The surface that this binder covers is built from two helical stretches of the target, an XRE family transcriptional regulator from Fusobacterium, together with its N-terminal tail. It offers a patch of hydrophobic side chains mixed with charged and polar ones. The binder is an antibody Fv. Every structure and binding outcome here comes from computation, and nothing has been measured.

Target sequence: MKIGIQEYLENLFSSVDEIVDKKGVPIESFAKVGGLNVGTLKNKRFLWKQGQLPRKSTLLKIERAINFFTQN

Starting design: VH: EVQLVESGGGLVQPGGSLRLSCAASGFVFKFYTMHWVRQAPGKGLEWVAGIQVKKGDTYYADSVKGRFTISADTSKNTAYLQMNSLRAEDTAVYYCARGDPYDDKILAYWGQGTLVTVSS VL: DIQMTQSPSSLSASVGDRVTITCRASQFLSKDEVAWYQQKPGKAPKLLIYGTSNLQSGVPSRFSGSGSGTDFTLTISSLQPEDFATYYCQQTKSYPLTFGQGTKVEIK

Folding the sequences together gives this model.
């Protein structure tokens, strides 16, 4: 993978942390907006933050949820 | 849905200036590298400039270095191309494009383009 | 800077033909450092192939890409009327980004 994916992951999961952990958006609500499986998000979020590479489609779903919660 | 909408093109005299805008929506703007690519009438594609929106790193083609400035405003989800000291050879349709999340040099999304004409 | 040289500059072919467009880089590229775009008159370019051989989502499977080193190809296995367009290769190795000069495909 190109060097850019690591930066994208860092940006993505920093935003998830802000929305879910700091602003307190329930992870179930976050997953629903993104079209994500809640169990997958809960079980793999830590591994993804540690560098396990999710599928591109999963990354884009996470970003869709981020976009929703940061545009409103 | 990813959308990129360019504006600001028009007719300008040599030596003049224009500022192009690229309004972005449907994605988290600060996660991406934004690019300008131009196409002179009847000619091929020429990459002009790129900006990593969050980091602010910028890249320029030699043909525009020192004359053009790319920038981004995350509060407006908008990238800009300030074009100074315009020349006739800068006449082109200017496209805004978004880099791919996996590789910022792959241009998966493009706007419709805005025409810049530099003529006496 | 990396120059990309396309061949041919233009071609005419019949519906159903196999069409091959080549692109040569002035420096060695890794196996995943070429993208291909399609552009129809009056429209923005559309990404077809990335990483030399990966088909972009929504692109018909008749399009394929291959290559390594300095020589890369785009192939259309069975040309369709909607494939009348200009095709561009692009190196994705380094800034500045550079494109081939284009190959215009005309359908007879």
């Amino acid at each position: 993978m190109k060097i850019g994916i690591q930066e994208y992951l860092e940006n993505l999961f920093s935003s998830v942390d802000e929305i879910v952990d700091k602003k307190g958006v329930p992870i179930e609500s976050f997953a629903k907006v993104g079209g994500l499986n809640v169990g997958t998000l809960k079980n793999k979020r830590f591994l993804w933050k540690q560098g396990q590479l999710p599928r591109k489609s999963t990354l884009l779903k996470i970003e869709r949820a981020i976009n929703f919660f940061t545009q409103n | 849905e990813v959308q990129l909408v360019e504006s600001g093109g028009g007719l300008v005299q040599p030596g003049g200036s224009l500022r192009l805008s690229c309004a972005a929506s449907g994605f988290v703007f600060k996660f991406y590298t934004m690019h300008w690519v131009r196409q002179a009438p009847g000619k091929g594609l020429e990459w002009v400039a790129g900006i990593q929106v969050k980091k602010g790193d910028t890249y320029y083609a030699d043909s525009v270095k020192g004359r053009f400035t790319i920038s981004a405003d995350t509060s407006k989800n908008t990238a800009y191309l300030q074009m100074n000291s315009l020349r006739a050879e800068d006449t082109a349709v200017y496209y805004c494009a978004r880099g791919d999340p996996y590789d910022d040099k792959i241009l998966a999304y493009w706007g419709q383009g805005t025409l810049v004409t530099v003529s006496s | 800077d990396i120059q990309m040289t396309q061949s041919p500059s233009s071609l005419s072919a019949s519906v159903g033909d196999r069409v091959t467009i080549t692109c040569r880089a002035s420096q060695f590229l890794s196996k995943d450092e070429v993208a291909w775009y399609q552009q129809k008159p009056g429209k923005a370019p559309k990404l077809l192939i990335y990483g030399t051989s990966n088909l972009q989502s929504g692109v018909p499977s008749r399009f394929s890409g291959s290559g390594s080193g300095t020589d890369f190809t785009l192939t259309i296995s069975s040309l369709q009327p909607e494939d009348f367009a200009t095709y561009y290769c692009q190196q994705t190795k380094s800034y500045p980004l550079t494109f081939g000069q284009g190959t215009k495909v005309e359908i007879k």

Numbering runs sequentially along each chain, with no antibody scheme, and binder residues are marked VH or VL. At the start, VH Val28, Phe31 and Tyr32 in CDR-H1 gather around target Glu63. In CDR-H3, VH Pro101 and Tyr102 lie against target Lys56 and its hydrophobic neighbours. Each variant is made from, and compared with, the best design so far, called the working design.

## Variant 1: VH 31 and 54

VH phenylalanine 31 goes to leucine and lysine 54 to asparagine. Affinity is estimated to be far lower than that of the starting design, which stays. VH Phe31 lies against target Tyr8, Asn11, Leu12, Glu63 and Ile66, while VH Lys54 hydrogen bonds to target Asn11. The variant cannot be placed reliably on the target, and either mutation could be responsible.

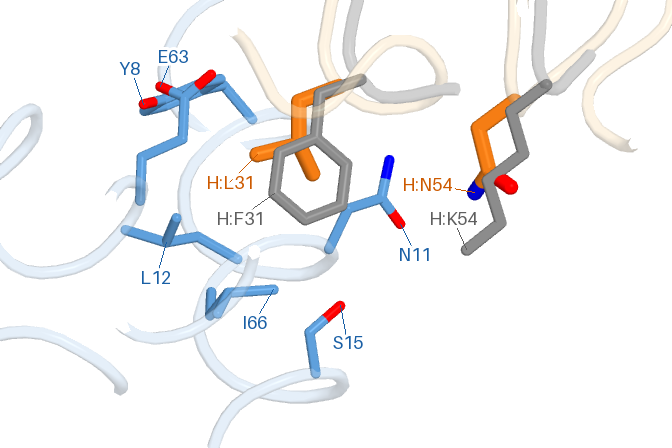
VH phenylalanine 31 to leucine and lysine 54 to asparagine, with old side chains gray, new ones orange, and target residues including Tyr8, Asn11 and Glu63 blue. Throughout, dashed lines are the polar contacts of just the one model drawn; the text goes by what most predictions agree on, which may be fewer bonds.

## Variant 2: VH 30 and 31

VH lysine 30 to arginine, with phenylalanine 31 to leucine, is predicted to be roughly affinity-neutral and is not kept. VH Leu31 holds target Tyr8, Asn11 and Leu12 but no longer reaches Glu63 or Ile66, and VL Asp32 loses its salt bridge to target Lys2. New hydrogen bonds may compensate: VH Arg30 to target Ser15, and the VH Phe27 backbone to target Asn67. Leucine is thus tolerable in at least this setting.

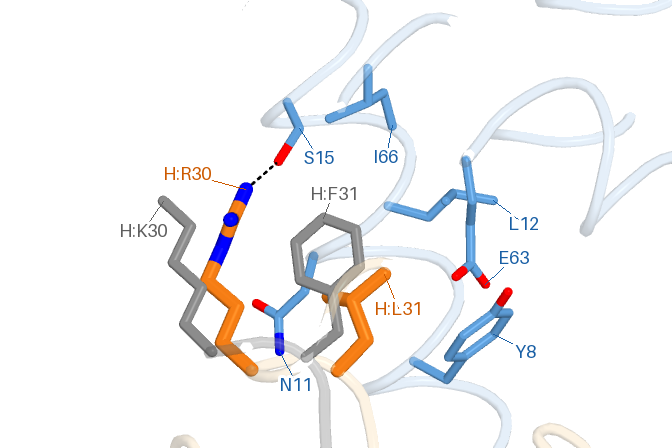
VH lysine 30 to arginine and phenylalanine 31 to leucine, beside target Tyr8, Asn11, Leu12 and Ser15.

## Variant 3: VH 31 and 32

VH phenylalanine 31 to arginine, with tyrosine 32 to leucine, looks like a large step backward in the prediction. No dependable binding geometry emerges. Arginine brings charge to a largely hydrophobic patch, and leucine cannot replace the hydrogen bond from VH Tyr32 to target Glu63, so both are plausible liabilities.

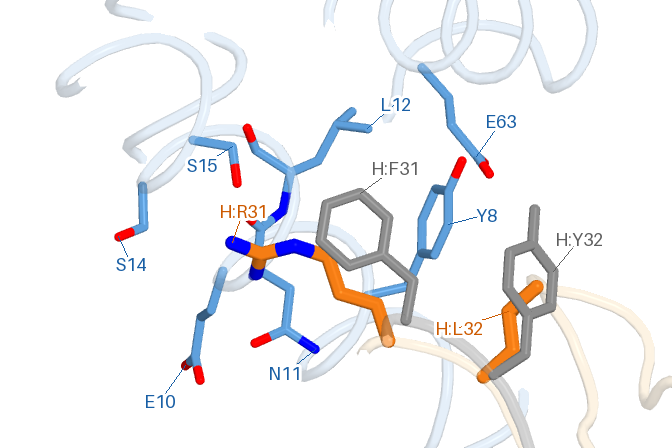
VH phenylalanine 31 to arginine and tyrosine 32 to leucine, overlaid on the earlier pose near target Tyr8, Leu12 and Glu63.

## Variant 4: VH 26 and 101

After VH glycine 26 to glutamate and proline 101 to phenylalanine, modelled binding is better than that of the working design. Both mutations carry forward. VH Pro101 meets target Tyr8 and Lys56; the larger phenyl ring also reaches Ile5, Leu59 and Leu60. Meanwhile, VH Tyr102 gives up its packing against target Lys56 and Leu59 and its hydrogen bond to the Pro54 backbone. VH position 26 only grazes target Asn67 before and after, so added hydrophobic burial by the ring is the likelier explanation, though it is not isolated.

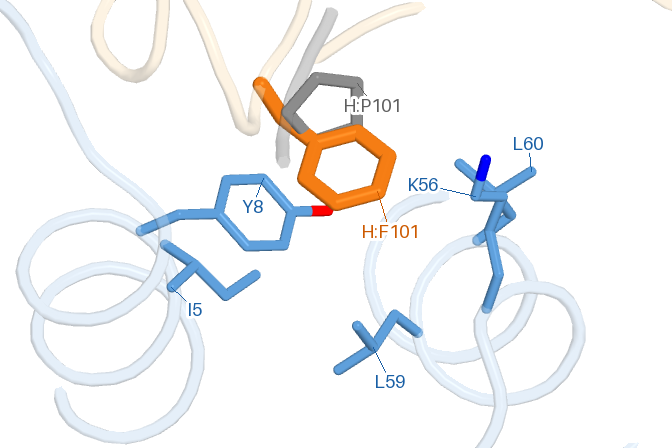
VH proline 101 to phenylalanine, among target Ile5, Tyr8, Lys56, Leu59 and Leu60.

## Variant 5: VH 27 and 28

VH phenylalanine 27 to valine, with valine 28 to isoleucine, is expected to lower affinity sharply. VH Phe27 makes only glancing contact, but VH Val28 rests on target Glu63, Ile66 and Asn67, with a backbone hydrogen bond to Glu63. The new arrangement is uncertain. The extra carbon may crowd the helix, or losing the ring may reshape the loop.

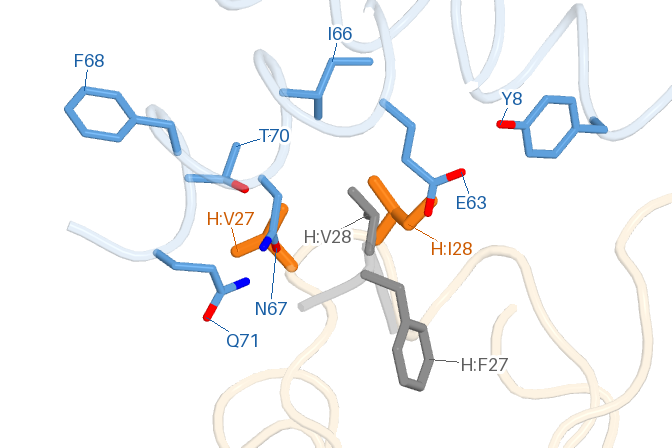
VH phenylalanine 27 to valine and valine 28 to isoleucine, overlaid on the earlier pose near target Glu63, Ile66 and Asn67.

## Variant 6: VH 32 and 101

Changing VH tyrosine 32 to tryptophan and phenylalanine 101 to glycine seems to hurt predicted binding badly. With no trustworthy complex to inspect, we reason from chemistry. Tryptophan lacks the tyrosine hydroxyl that suits target Glu63, and glycine has no side chain to cover the patch around target Ile5 and Leu59.

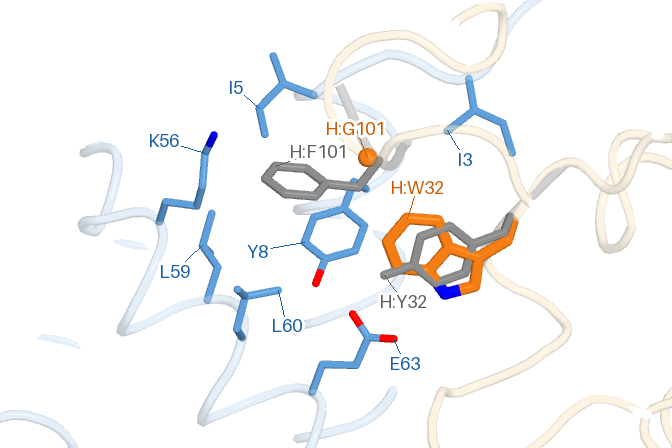
VH tyrosine 32 to tryptophan and phenylalanine 101 to glycine, overlaid on the earlier pose near target Ile5, Tyr8, Leu59 and Glu63.

## Variant 7: VH 32 and 52

With VH tyrosine 32 to lysine and glutamine 52 to leucine, estimated affinity falls far below that of the working design. VH Gln52 has no persistent target contact at this stage, which puts suspicion on the loss of VH Tyr32. Lysine could in principle pair with target Glu63, but the modelling finds no settled arrangement to support that.

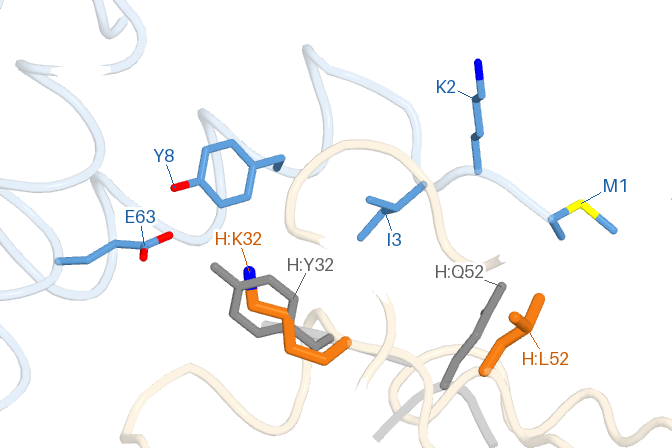
VH tyrosine 32 to lysine and glutamine 52 to leucine, with target Met1, Ile3, Tyr8 and Glu63.

## Variant 8: VH 26 and 31

VH glutamate 26 to threonine, with phenylalanine 31 to serine, is computed to be strongly affinity-reducing. The binder's placement becomes unreliable. VH Glu26 is peripheral, so the more probable cause is that small, polar serine cannot cover target Tyr8, Leu12 and Ile66 as the ring does.

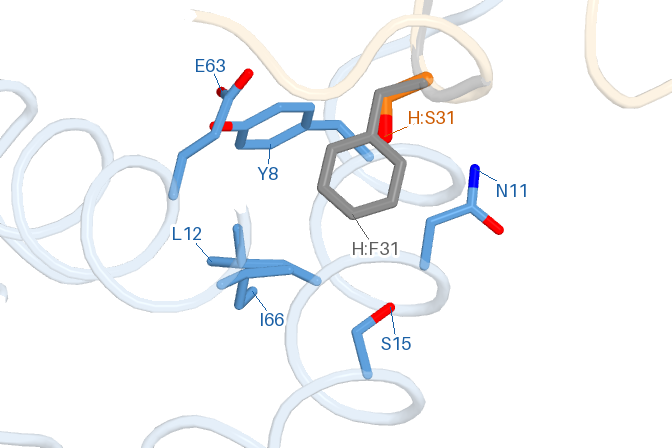
VH phenylalanine 31 to serine, overlaid on the earlier pose near target Tyr8, Leu12 and Ile66.

## Variant 9: VH 26 and 103

VH glutamate 26 to aspartate, with aspartate 103 to glutamate, looks like a wash for predicted affinity, and the working design stays. VH position 26 still brushes target Asn67, while VH position 103 loses a faint contact with target Lys2. Both mutations preserve charge at the rim of the interface, where side-chain length probably matters little.

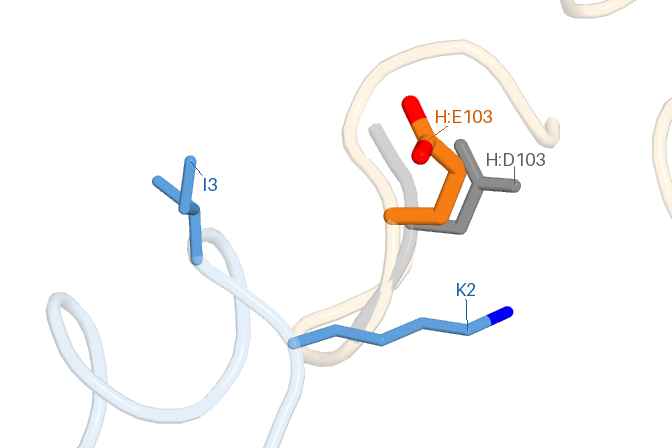
VH aspartate 103 to glutamate, with target Lys2 and Ile3.

## Variant 10: VH 101 and 102

After VH phenylalanine 101 to leucine and tyrosine 102 to arginine, computed binding is worse than that of the working design. VH Leu101 keeps target Tyr8 but lets go of Ile5, Lys56, Leu59 and Leu60. VH Arg102 leans on target Ile5 while bringing positive charge close to target Lys56. Lost packing is a reasonable explanation, though this pair cannot separate it from charge repulsion.

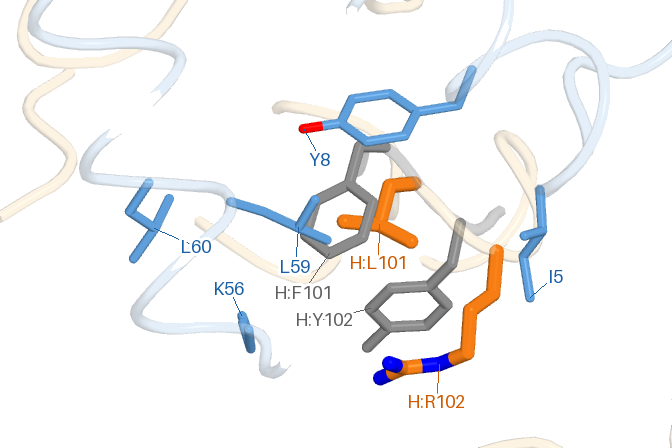
VH phenylalanine 101 to leucine and tyrosine 102 to arginine, with target Ile5, Tyr8, Lys56 and Leu59.

## Variant 11: VH 28 and 59

VH valine 28 to phenylalanine, with tyrosine 59 to aspartate, is expected to reduce affinity greatly. No convincing docked structure results. VH Tyr59 has no regular contact with the target, whereas VH Val28 sits close against the helix bearing target Glu63. A bulky ring may not fit there, although the new acid could also contribute.

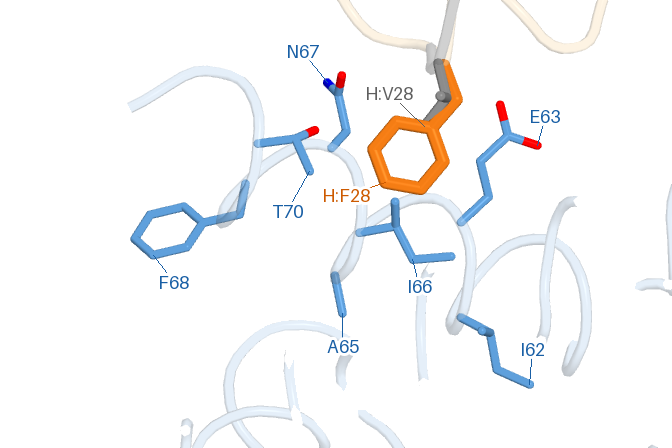
VH valine 28 to phenylalanine, overlaid on the earlier pose near target Glu63, Ile66 and Asn67.

## Variant 12: VH 59 and 103

Changing VH tyrosine 59 to methionine and aspartate 103 to serine seems to help predicted binding, and both join the working design. Neither new side chain touches the target consistently, and the slight contact of VH Asp103 with target Lys2 disappears. The contacts do not explain this gain.

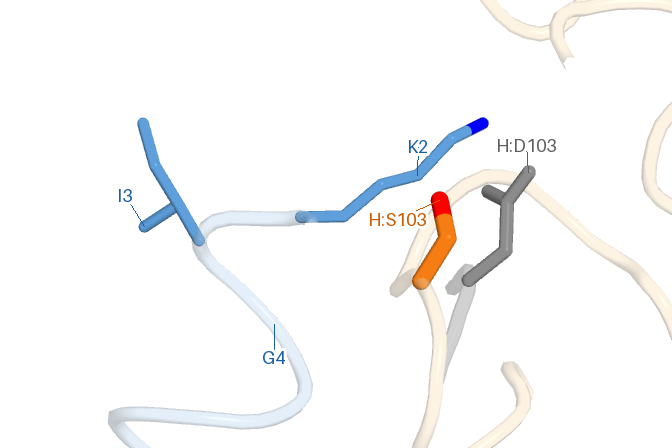
VH aspartate 103 to serine, with target Lys2, Ile3 and Gly4.

## Variant 13: VH 26 and 102

With VH glutamate 26 to tryptophan and tyrosine 102 to arginine, affinity is estimated to be higher, and both mutations are kept. VH Trp26 still only skims target Asn67. Where VH Tyr102 lightly touches target Gly4 and Ile5, arginine makes a backbone-to-backbone hydrogen bond with Ile5, despite lying near the like charge of target Lys56. Elsewhere, VH Thr33 and Met59 now meet target Met1, and VH Asp104 hydrogen bonds to the target Ile3 backbone. Closer engagement of the tail may explain the gain, which belongs to the pair.

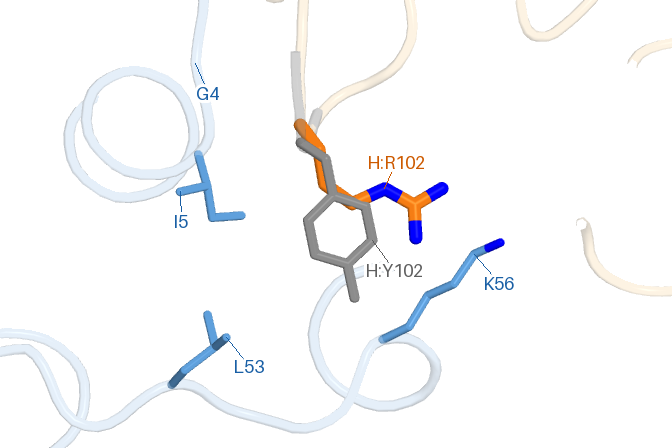
VH tyrosine 102 to arginine, with target Gly4, Ile5, Leu53 and Lys56.

## Variant 14: VH 31 and 59

VH phenylalanine 31 to leucine, with methionine 59 to tyrosine, is a severely affinity-reducing change in the model. The new contacts cannot be read with confidence, but the mutations alter both the ring lying on the target's helices and a side chain against target Met1. Since variant 2 tolerates VH Leu31, its cost may depend on what accompanies it.

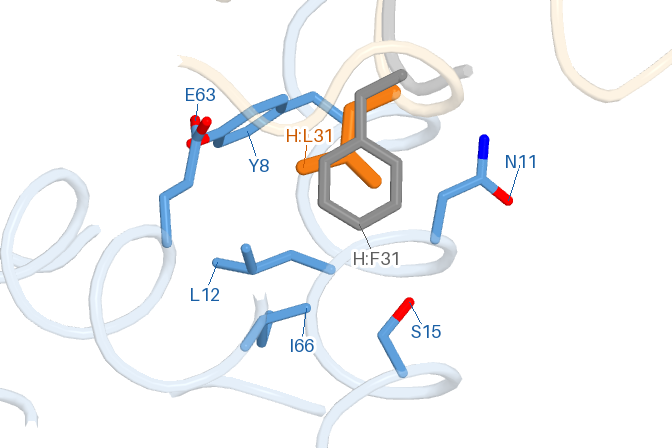
VH phenylalanine 31 to leucine, with target Tyr8, Leu12, Glu63 and Ile66.

## Variant 15: VH 32

VH tyrosine 32 to glycine looks like a major setback for predicted affinity. The complex is left poorly defined, and here a single mutation is responsible. Removing the side chain that packs against and hydrogen bonds to target Glu63 probably removes an anchor, and glycine may also loosen the loop.

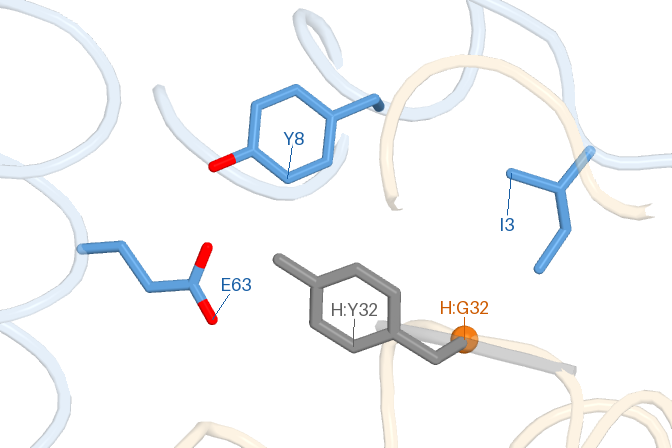
VH tyrosine 32 to glycine, overlaid on the earlier pose near target Ile3, Tyr8 and Glu63.

## Variant 16: VH 59

After VH methionine 59 to leucine, predicted binding is better, and this variant becomes the working design. Both side chains lie against target Met1, so the contacts alone do not distinguish them. Branched, less flexible leucine may fit more snugly or lose less freedom on binding.

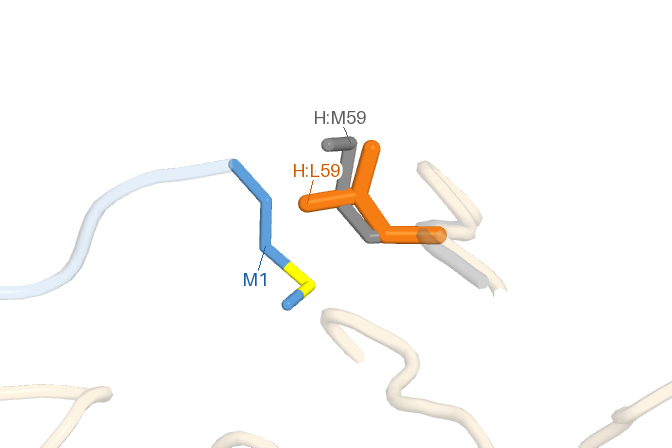
VH methionine 59 to leucine, beside target Met1.

## Variant 17: VH 32 and 101

VH tyrosine 32 to tryptophan, with phenylalanine 101 to isoleucine, is expected to weaken binding drastically. In the working design, VH Tyr32 engages target Tyr8 and Glu63, while VH Phe101 covers target Ile5, Tyr8, Lys56 and Leu59. The variant has no clear binding mode. Keeping one position aromatic and the other hydrophobic is apparently not enough, which suggests that shape or the hydroxyl matters.

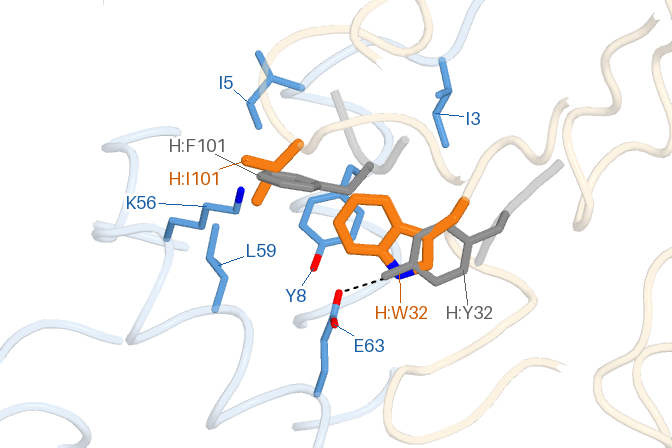
VH tyrosine 32 to tryptophan and phenylalanine 101 to isoleucine, with target Ile5, Tyr8, Leu59 and Glu63.

## Variant 18: VH 102

Changing VH arginine 102 to leucine seems to hurt modelled binding, so arginine stays. Leucine removes the like charge near target Lys56 and lightly touches target Ile3, Gly4 and Ile5, while VH Phe101 gains a backbone hydrogen bond with target Ile5. Against this, VH Thr33 loses target Met1. The contacts do not clearly account for the result, but relieving an apparent repulsion need not improve a design.

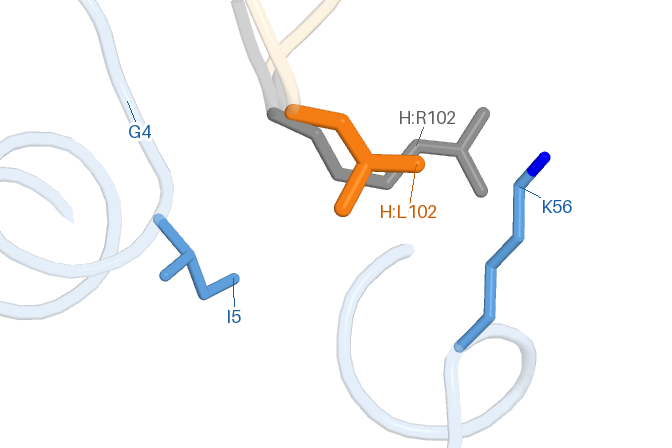
VH arginine 102 to leucine, with target Gly4, Ile5 and Lys56.

## The final design and what the target wants

The best design is variant 16, with predicted binding far better than at the start. It carries VH glycine 26 to tryptophan, tyrosine 59 to leucine, proline 101 to phenylalanine, tyrosine 102 to arginine and aspartate 103 to serine. VL is unchanged.

Final design: VH: EVQLVESGGGLVQPGGSLRLSCAASWFVFKFYTMHWVRQAPGKGLEWVAGIQVKKGDTLYADSVKGRFTISADTSKNTAYLQMNSLRAEDTAVYYCARGDFRSDKILAYWGQGTLVTVSS VL: DIQMTQSPSSLSASVGDRVTITCRASQFLSKDEVAWYQQKPGKAPKLLIYGTSNLQSGVPSRFSGSGSGTDFTLTISSLQPEDFATYYCQQTKSYPLTFGQGTKVEIK

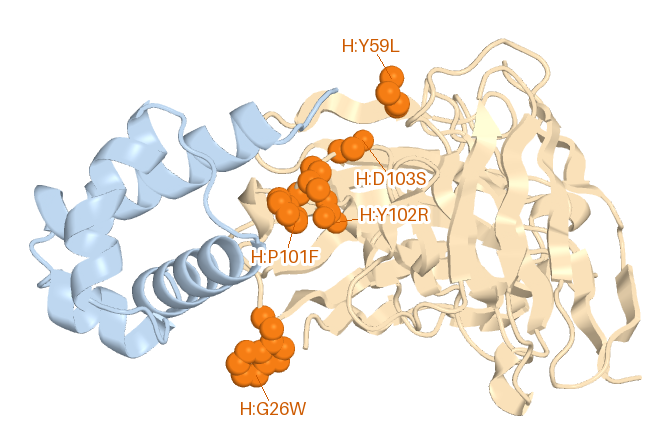
The whole final complex, with the target pale blue, the binder pale orange and side chains that differ from the start as orange spheres.

The predictions favor keeping the CDR-H1 core on the target's helices: compact valine at VH 28 beside target Glu63 and Ile66, phenylalanine at VH 31 across target Tyr8 and Leu12, and tyrosine at VH 32 to hydrogen bond with target Glu63. In CDR-H3, they favor phenylalanine at VH 101, spanning target Ile5, Tyr8 and Leu59. Of these positions, only VH 32 is tested alone.

They also favor engaging the target's tail. Leucine at VH 59 suits target Met1, and in the final model VH Thr33, Gln52, Asp57 and Asp104 and VL Tyr95 also contact the tail. VH Lys54 and Lys55 add polar links to target Asn11 and Glu7, respectively. Arginine is preferred to leucine at VH 102, while the separate contributions of VH Trp26 and Ser103 remain unknown.

On this predicted evidence, avoid replacing VH Tyr32, and be wary of enlarging VH Val28, putting polar or charged side chains at VH 31, or trading the ring at VH 101 for something smaller.